# Nanobody substitutions against UPF0147 protein MsAm2_02490

The target is UPF0147 protein MsAm2_02490 from Methanosarcinaceae archaeon Am2.

Target sequence: MATDEYNETIAQCVMELDMIANDTSVPRNIRRSVTEIISILQNDNQELFLRATSGLSILSDVSSDPNLPMHTGTLIWSILGKLETIPPEV

Starting nanobody, numbered sequentially along the chain: QVQLVESGGGLVQAGGSLRLSCAASGRTFSDYGYAWFRQAPGKEREFVAAVSRAGIGLYADSVKGRFTISRDNAKNTVFLQMNSLKPEDTAVYYCAAVSQNPDPYDPENADYWGQGTQVTVSS

The predicted pose of the binder on its target:
Amino acid sequence: MATDEYNETIAQCVMELDMIANDTSVPRNIRRSVTEIISILQNDNQELFLRATSGLSILSDVSSDPNLPMHTGTLIWSILGKLETIPPEV
Amino acid sequence: QVQLVESGGGLVQAGGSLRLSCAASGRTFSDYGYAWFRQAPGKEREFVAAVSRAGIGLYADSVKGRFTISRDNAKNTVFLQMNSLKPEDTAVYYCAAVSQNPDPYDPENADYWGQGTQVTVSS
Repeated sequence: MATDEYNETIAQCVMELDMIANDTSVPRNIRRSVTEIISILQNDNQELFLRATSGLSILSDVSSDPNLPMHTGTLIWSILGKLETIPPEV
Repeated sequence: QVQLVESGGGLVQAGGSLRLSCAASGRTFSDYGYAWFRQAPGKEREFVAAVSRAGIGLYADSVKGRFTISRDNAKNTVFLQMNSLKPEDTAVYYCAAVSQNPDPYDPENADYWGQGTQVTVSS
């Protein structure tokens, strides 16, 4: 079903975010923000669209951080592409 | 197919501002991310900024804090607001349609290109 596909999309995003959160070359404030995004995306008490849009809001702040490493920017672009596919509710 | 036409380039003094536009034709504008690249004489095309389908921007280190990328899905247009311009920003600026995967930094990953618009920053 479509919901299963979007849950897999969230899981893929969490895997990529976890790579950032565990990368000690990434500034501590960015790793903290990414950890917050993971918590938001894994909150089963929230609908998928709300989780995705809340995560995107924090990712927008991360993507504009002047200390964002380029290799981290590549992962963020991939995560954006995935989260942006999750549709709004009816 | 997407056709891209840049405009807004010109001559500006250092410290000045310009706003570039990239008009996209076609019904698939919302399916793409968009990027600006630039190429100075004798140099390779380099990444400037990208905007995701949801309007979230990524920037090259050399332009962070000075340039802002945005998109207007109703007008099928991408913008690059360039502030605090420096002579080293002198280049032909190209708009490109890019996929969300692979990464936007590599010009070989762009699906469509505009013809470019010249930006010249004098000292």

Every structure here is a computed model, and every binding outcome is a prediction, not a measurement.

## P104S

What happens when P104, in the nanobody's CDR3, becomes serine?

The modelled interaction gets much weaker than in the starting design. P104 lies against the target's W77, whereas the serine variant yields no reliable complex. Serine probably gives up both a nonpolar surface for the tryptophan and the backbone restraint of the proline ring.

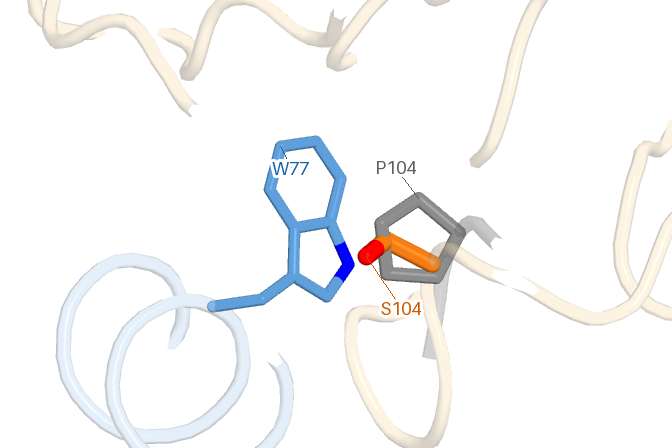
P104S beside target W77, with the old side chain gray, the new one orange and target residues blue, as in all the close-ups. Throughout, dashed lines are the polar contacts of just the one model drawn; the discussion ignores those that don't recur across predictions.

## L58I

Can isoleucine stand in for L58 in CDR2?

The variant ranks worse than the starting design. Leucine touches the target's S63, G73 and W77, while isoleucine keeps only W77. The two are equal in size, so branching closer to the backbone seems to fit this helical surface less well.

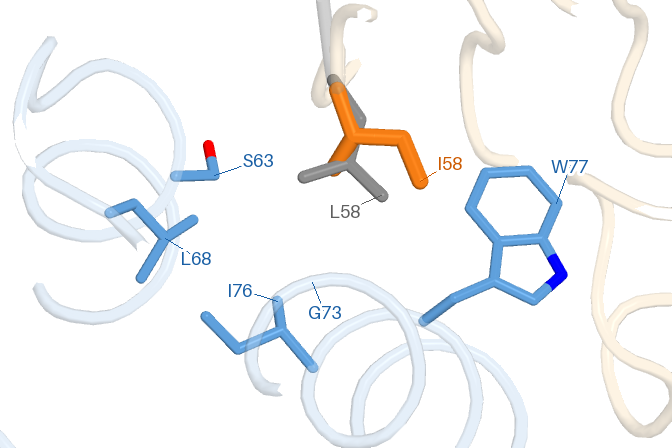
L58I with target S63, L68, G73, I76 and W77.

## V51T

How does the design respond to V51T in CDR2?

Its rank hardly changes, and the starting design remains the running best. Valine and threonine both only graze the target's W77, which may be why a polar group of similar shape goes unnoticed.

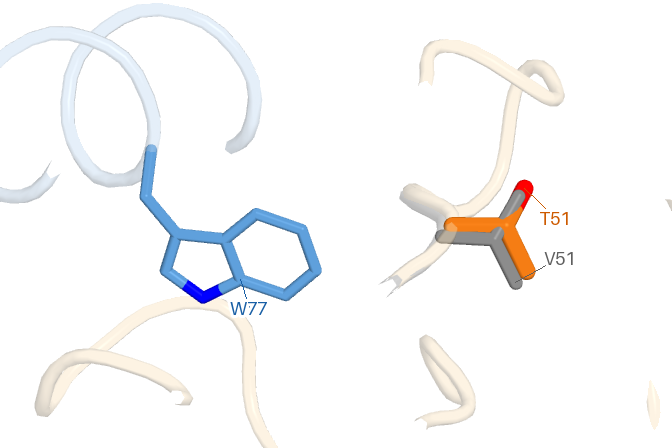
V51T near target W77.

## S52T

What does an extra methyl group do at S52 in CDR2?

S52T is predicted to bind far more weakly. The serine nestles against the target's W77 and L80 and hydrogen-bonds to E84, but with threonine the complex cannot be modelled with confidence. Since threonine still has a hydroxyl, a shortage of room is the likely problem.

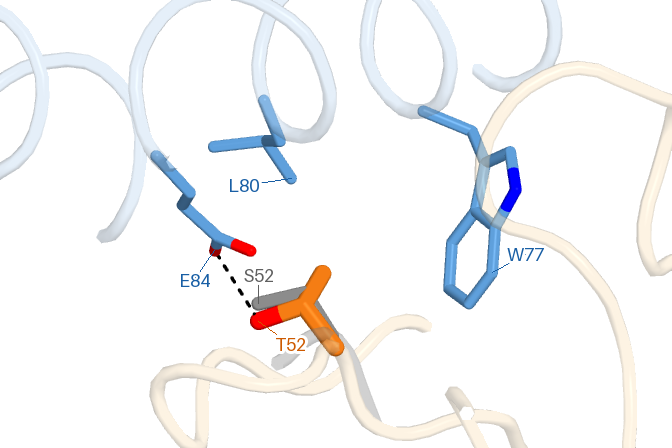
S52T with target W77, L80 and E84.

## A54L

How does leucine fare in place of A54 in CDR2?

The modelled interface improves, and A54L becomes the running best. Alanine rests on the target's E84 and makes a backbone hydrogen bond to it. Leucine keeps the packing, although this model lacks that bond and the contact between nanobody L58 and target S63. The contacts do not explain the gain, but leucine may cover more of the glutamate's nonpolar stem.

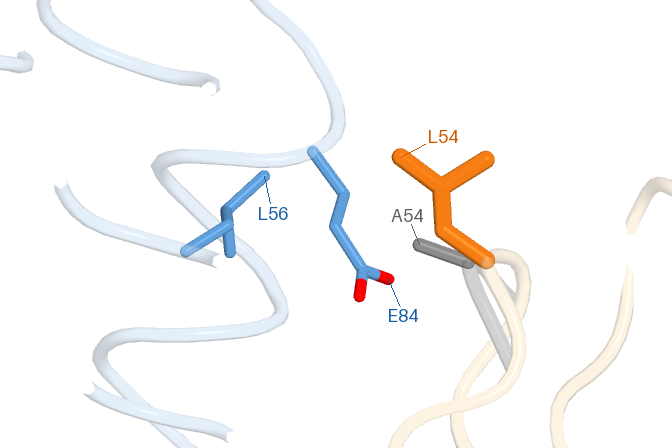
A54L with target L56 and E84.

## P104L

With A54L in place, what follows from changing P104 to leucine?

The modelled interaction gets weaker. Leucine meets the target's W77 as proline does, and nanobody L58 regains target S63, but nanobody D103 comes away from target T74. Together with the serine result, this suggests that nonpolar contact helps here and that proline also shapes the loop.

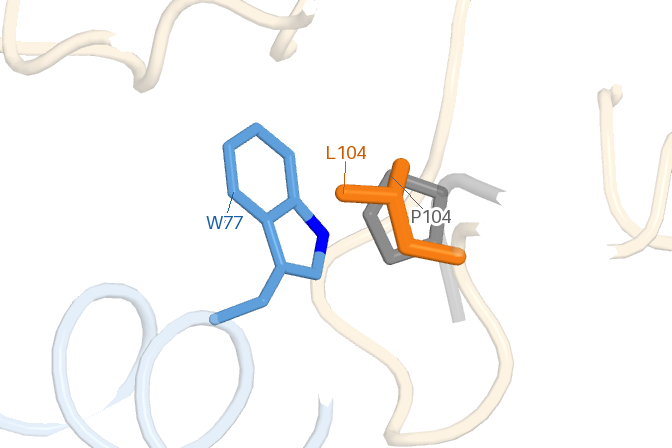
P104L beside target W77.

## Q100R

What is the effect of arginine at Q100 in CDR3?

Q100R ranks worse than the running best. Glutamine lies on the target's W77 and G81, while arginine touches G81 and T85. Neighbouring nanobody S99 also loses its backbone hydrogen bond to W77. The long, charged side chain appears to draw this part of the loop off the tryptophan, without forming a salt bridge in return.

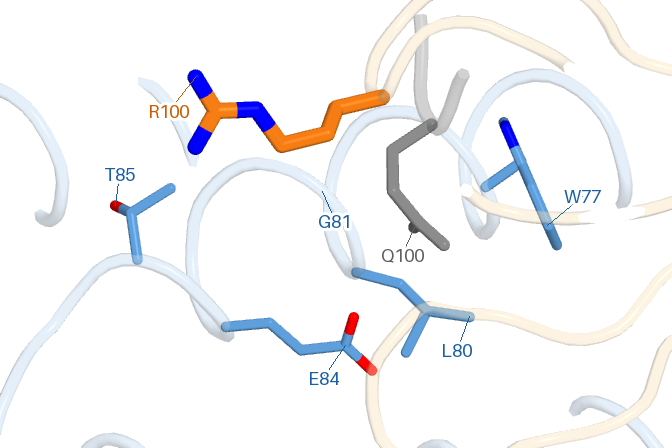
Q100R with target W77, L80, G81, E84 and T85.

## V51K

How does lysine at nanobody position 51 compare with valine?

The variant ranks far worse and gives no trustworthy binding pose. Valine hardly reaches the target's W77, so lost contacts offer little explanation. This position usually faces the nanobody's core, where compact threonine might fit but a long, charged lysine could unsettle CDR2.

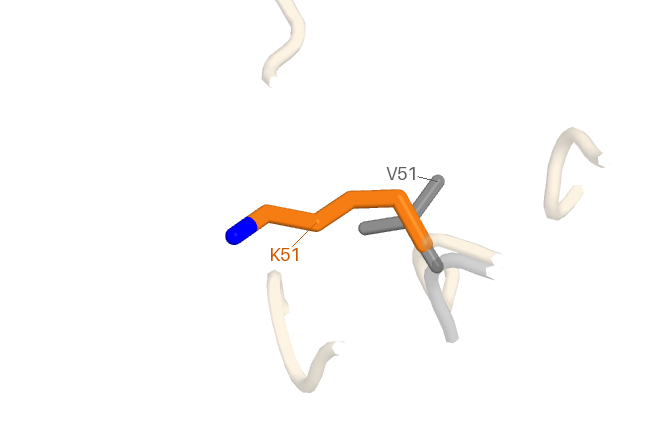
V51K, with no target residue close enough to be drawn.

## S52R

What happens when the nanobody's S52 becomes arginine?

The modelled interface deteriorates sharply. In the running best, serine touches the target's W77 and hydrogen-bonds to E84, whereas the arginine variant has no dependable placement. A positive charge could in principle pair with E84, but the space is probably too small.

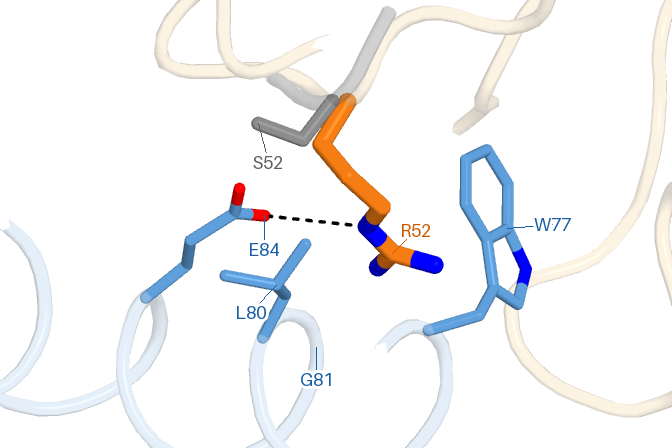
S52R with target W77, L80, G81 and E84.

## Q100P

What does proline do at nanobody position 100?

Q100P ranks about level with the running best and is not carried forward. Proline keeps glutamine's contact with the target's G81 but not with W77, and nanobody L58 also leaves W77. A stiffer loop might offset these losses. Either way, lost W77 packing at position 100 cannot by itself account for the arginine result.

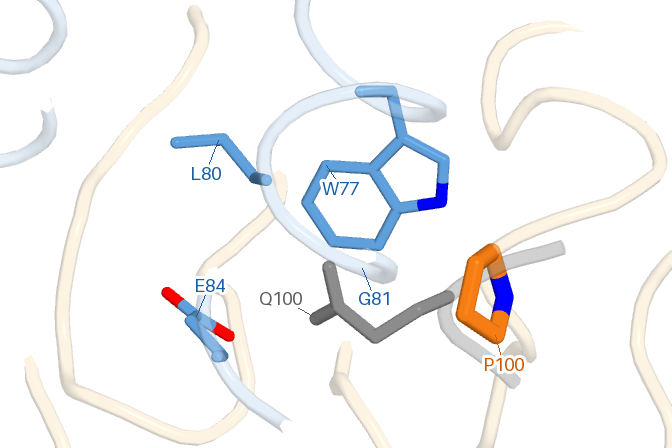
Q100P with target W77, L80, G81 and E84.

## L58F

How does an aromatic ring fare at the nanobody's L58?

L58F is predicted to bind much more weakly. Phenylalanine keeps leucine's contacts with the target's G73 and W77 and adds S63, I76 and L80. Meanwhile, nanobody R53 trades its backbone hydrogen bond to target E84 for a salt bridge. More contact need not mean a better fit: the ring may push CDR2 out of its preferred position.

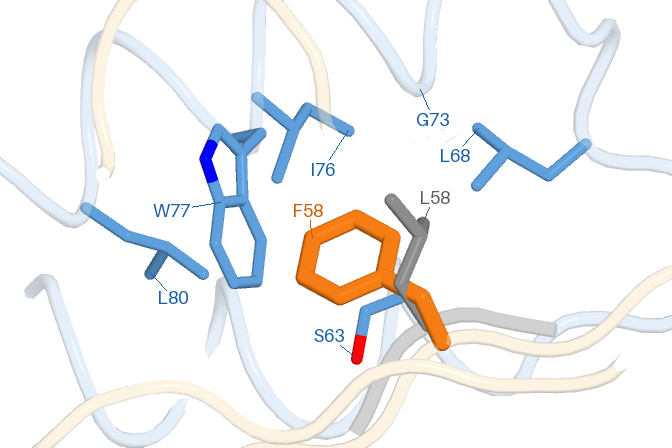
L58F with target S63, L68, G73, I76, W77 and L80.

## S99G

What comes of removing the side chain of S99 in CDR3?

The modelled interaction is essentially unchanged, and the running best keeps its serine. Both residues hydrogen-bond to the target's W77 through the backbone, so the side chain appears to contribute little.

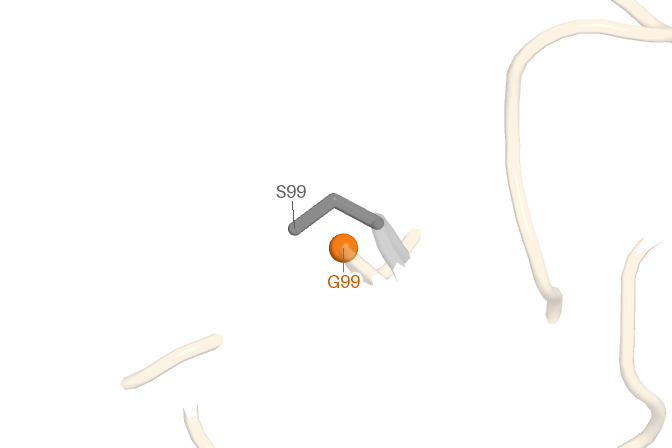
S99G, with no target residue close enough to be drawn.

## Y105E

How does the design respond to glutamate in place of Y105 in CDR3?

It ranks far worse. Tyrosine spreads over the target's M70, G73 and T74, while the glutamate variant produces no convincing complex. A flat ring suits the surface left open by a glycine, and a carboxylate would probably shed water there without finding a partner.

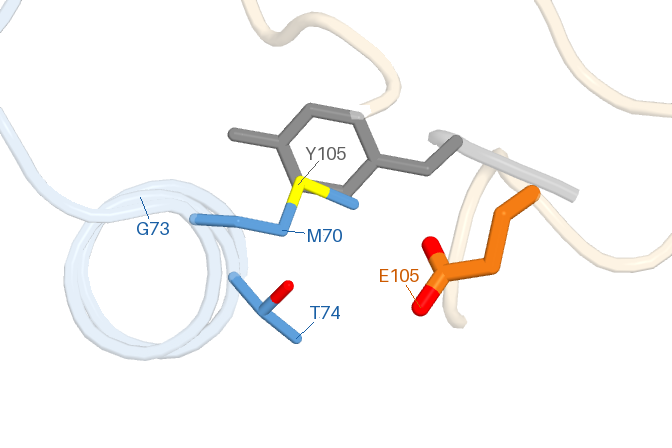
Y105E with target M70, G73 and T74.

## S52K

What is the outcome with lysine at nanobody position 52?

The modelled interaction gets far weaker. Lysine presses on the target's W77, L80 and E84 but lacks serine's hydrogen bond to E84. Although nanobody L58 regains target S63, nanobody Q100 loses target W77 and G81, and framework K64 loses its hydrogen bond to the backbone of target L68. As with threonine and arginine, crowding is the likely cause.

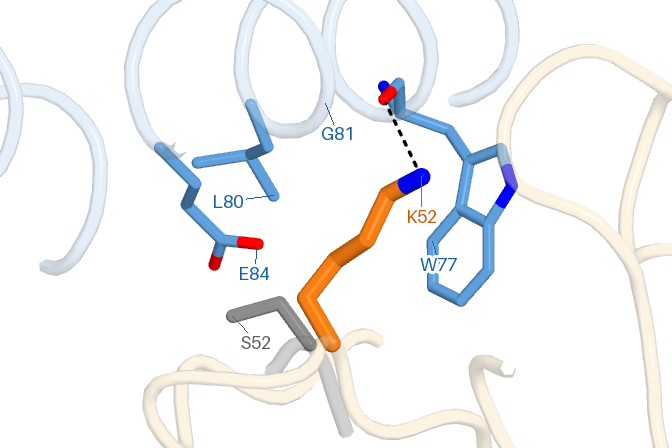
S52K with target W77, L80, G81 and E84.

## L58R

What follows from replacing the nanobody's L58 with arginine?

L58R ranks far worse than the running best. Leucine sits on the target's G73 and W77, but with arginine no pose is modelled reliably. This largely nonpolar spot seems to accommodate neither the extra length nor the charge.

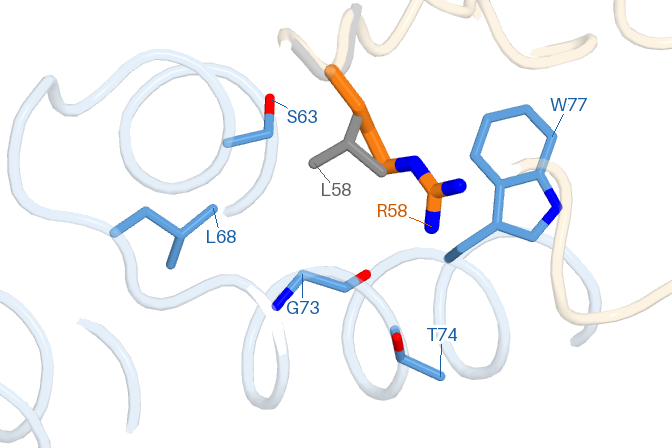
L58R laid onto the earlier design's pose, with target S63, L68, G73, T74 and W77.

## R53P

What does proline do in place of R53 in CDR2?

The modelled interface deteriorates greatly. R53 hydrogen-bonds to the target's E84 through its own backbone and also bonds to the backbone of E84, whereas the proline variant leaves the pose uncertain. Proline has no hydrogen to donate and restricts the turn, so it probably dismantles this grip.

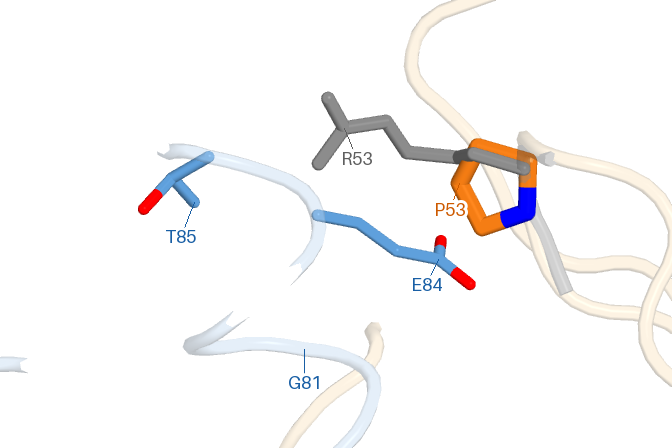
R53P with target G81, E84 and T85.

## Q100M

How does methionine compare with glutamine at nanobody position 100?

Q100M is predicted to bind more tightly and joins A54L in the running best. Methionine keeps the contacts with the target's W77 and G81, reaches L80 and adds a backbone hydrogen bond to W77. Nanobody L58 also regains target S63. A flexible, nonpolar chain plausibly follows this hydrophobic surface better than glutamine, charged arginine or short proline.

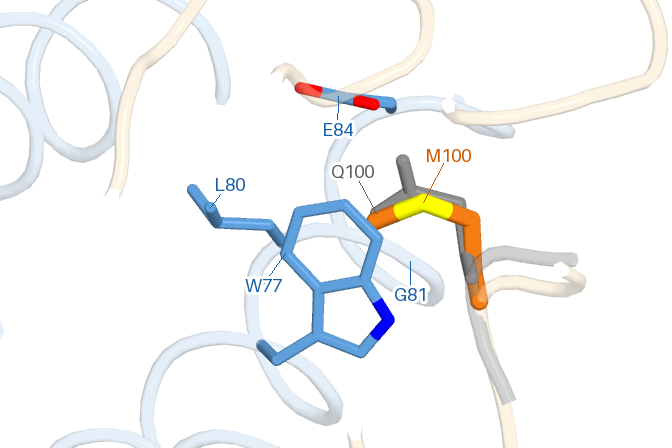
Q100M with target W77, L80, G81 and E84.

## Y105I

Can isoleucine take over from the nanobody's Y105?

The variant ranks far worse than the running best. Isoleucine retains tyrosine's contacts with the target's M70 and T74 but misses G73. CDR2 loosens too: S52 leaves target L80, L58 leaves target S63, and L54 loses a backbone hydrogen bond to target E84 that is present in the running best. With glutamate also faring poorly, the broad ring seems to matter beyond nonpolar character alone.

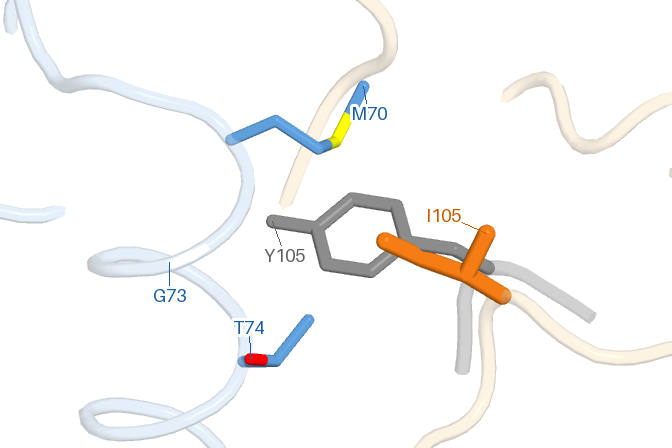
Y105I with target M70, G73 and T74.

## P102V

What happens when P102 in CDR3 becomes valine?

The modelled interaction gets much stronger, and P102V enters the running best. Proline and valine both scarcely brush the target's W77, but neighbouring nanobody D103 gains a hydrogen bond to target T74. The benefit is probably indirect, with a less constrained backbone letting the loop settle against the helix.

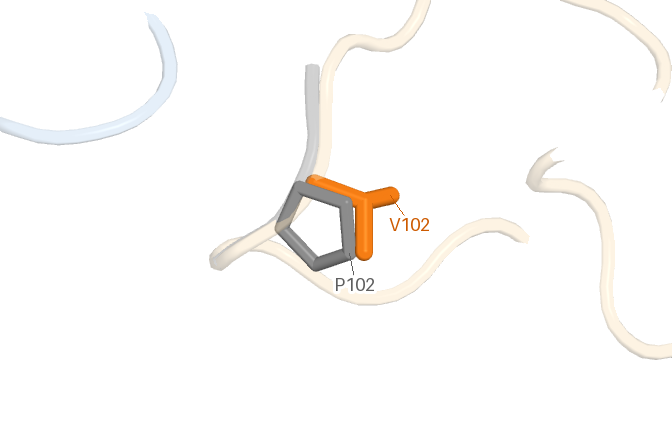
P102V, with no target residue close enough to be drawn.

## What the predictions favor

The best design overall carries A54L, Q100M and P102V. It ranks far better than the starting nanobody, and its interface is predicted with confidence.

Final sequence: QVQLVESGGGLVQAGGSLRLSCAASGRTFSDYGYAWFRQAPGKEREFVAAVSRLGIGLYADSVKGRFTISRDNAKNTVFLQMNSLKPEDTAVYYCAAVSMNVDPYDPENADYWGQGTQVTVSS

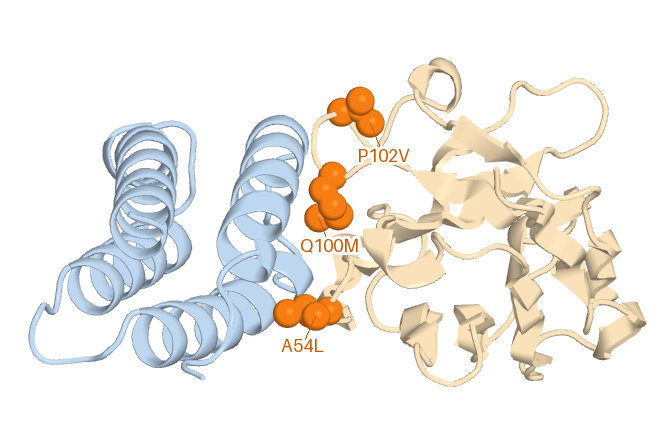
The final complex, with the target pale blue, the nanobody pale orange and the side chains that differ from the start as orange spheres.

The modelled interface centres on the target's W77, which nanobody A50, L58, M100 and P104 pack around while the S99 backbone hydrogen-bonds to it. Here the predictions favor nonpolar side chains of particular shapes: leucine at 58, flexible methionine at 100 and proline at 104. Beside them, the target's M70, G73 and T74 are best covered by the tyrosine ring at nanobody position 105. Valine at 102 is preferred over proline, perhaps because it helps D103 bond to target T74.

At the target's E84, the models favor a small serine at nanobody position 52, a hydrogen-bonding backbone at 53 and leucine at 54. Nanobody I56 on target L56, S60 and L80, G57 at target S63, and K64 at target D65 and P66 also contribute contacts, though these positions remain untested.

The predictions argue against enlarging nanobody S52, placing proline at 53, reshaping L58, or giving up P104 or Y105. Position 51 tolerates compact threonine and position 99 tolerates glycine, but every charge introduced, at 51, 52, 58, 100 or 105, ranks worse. This target appears to reward a close, mostly nonpolar fit around W77 that leaves the hydrogen bonds to E84 intact.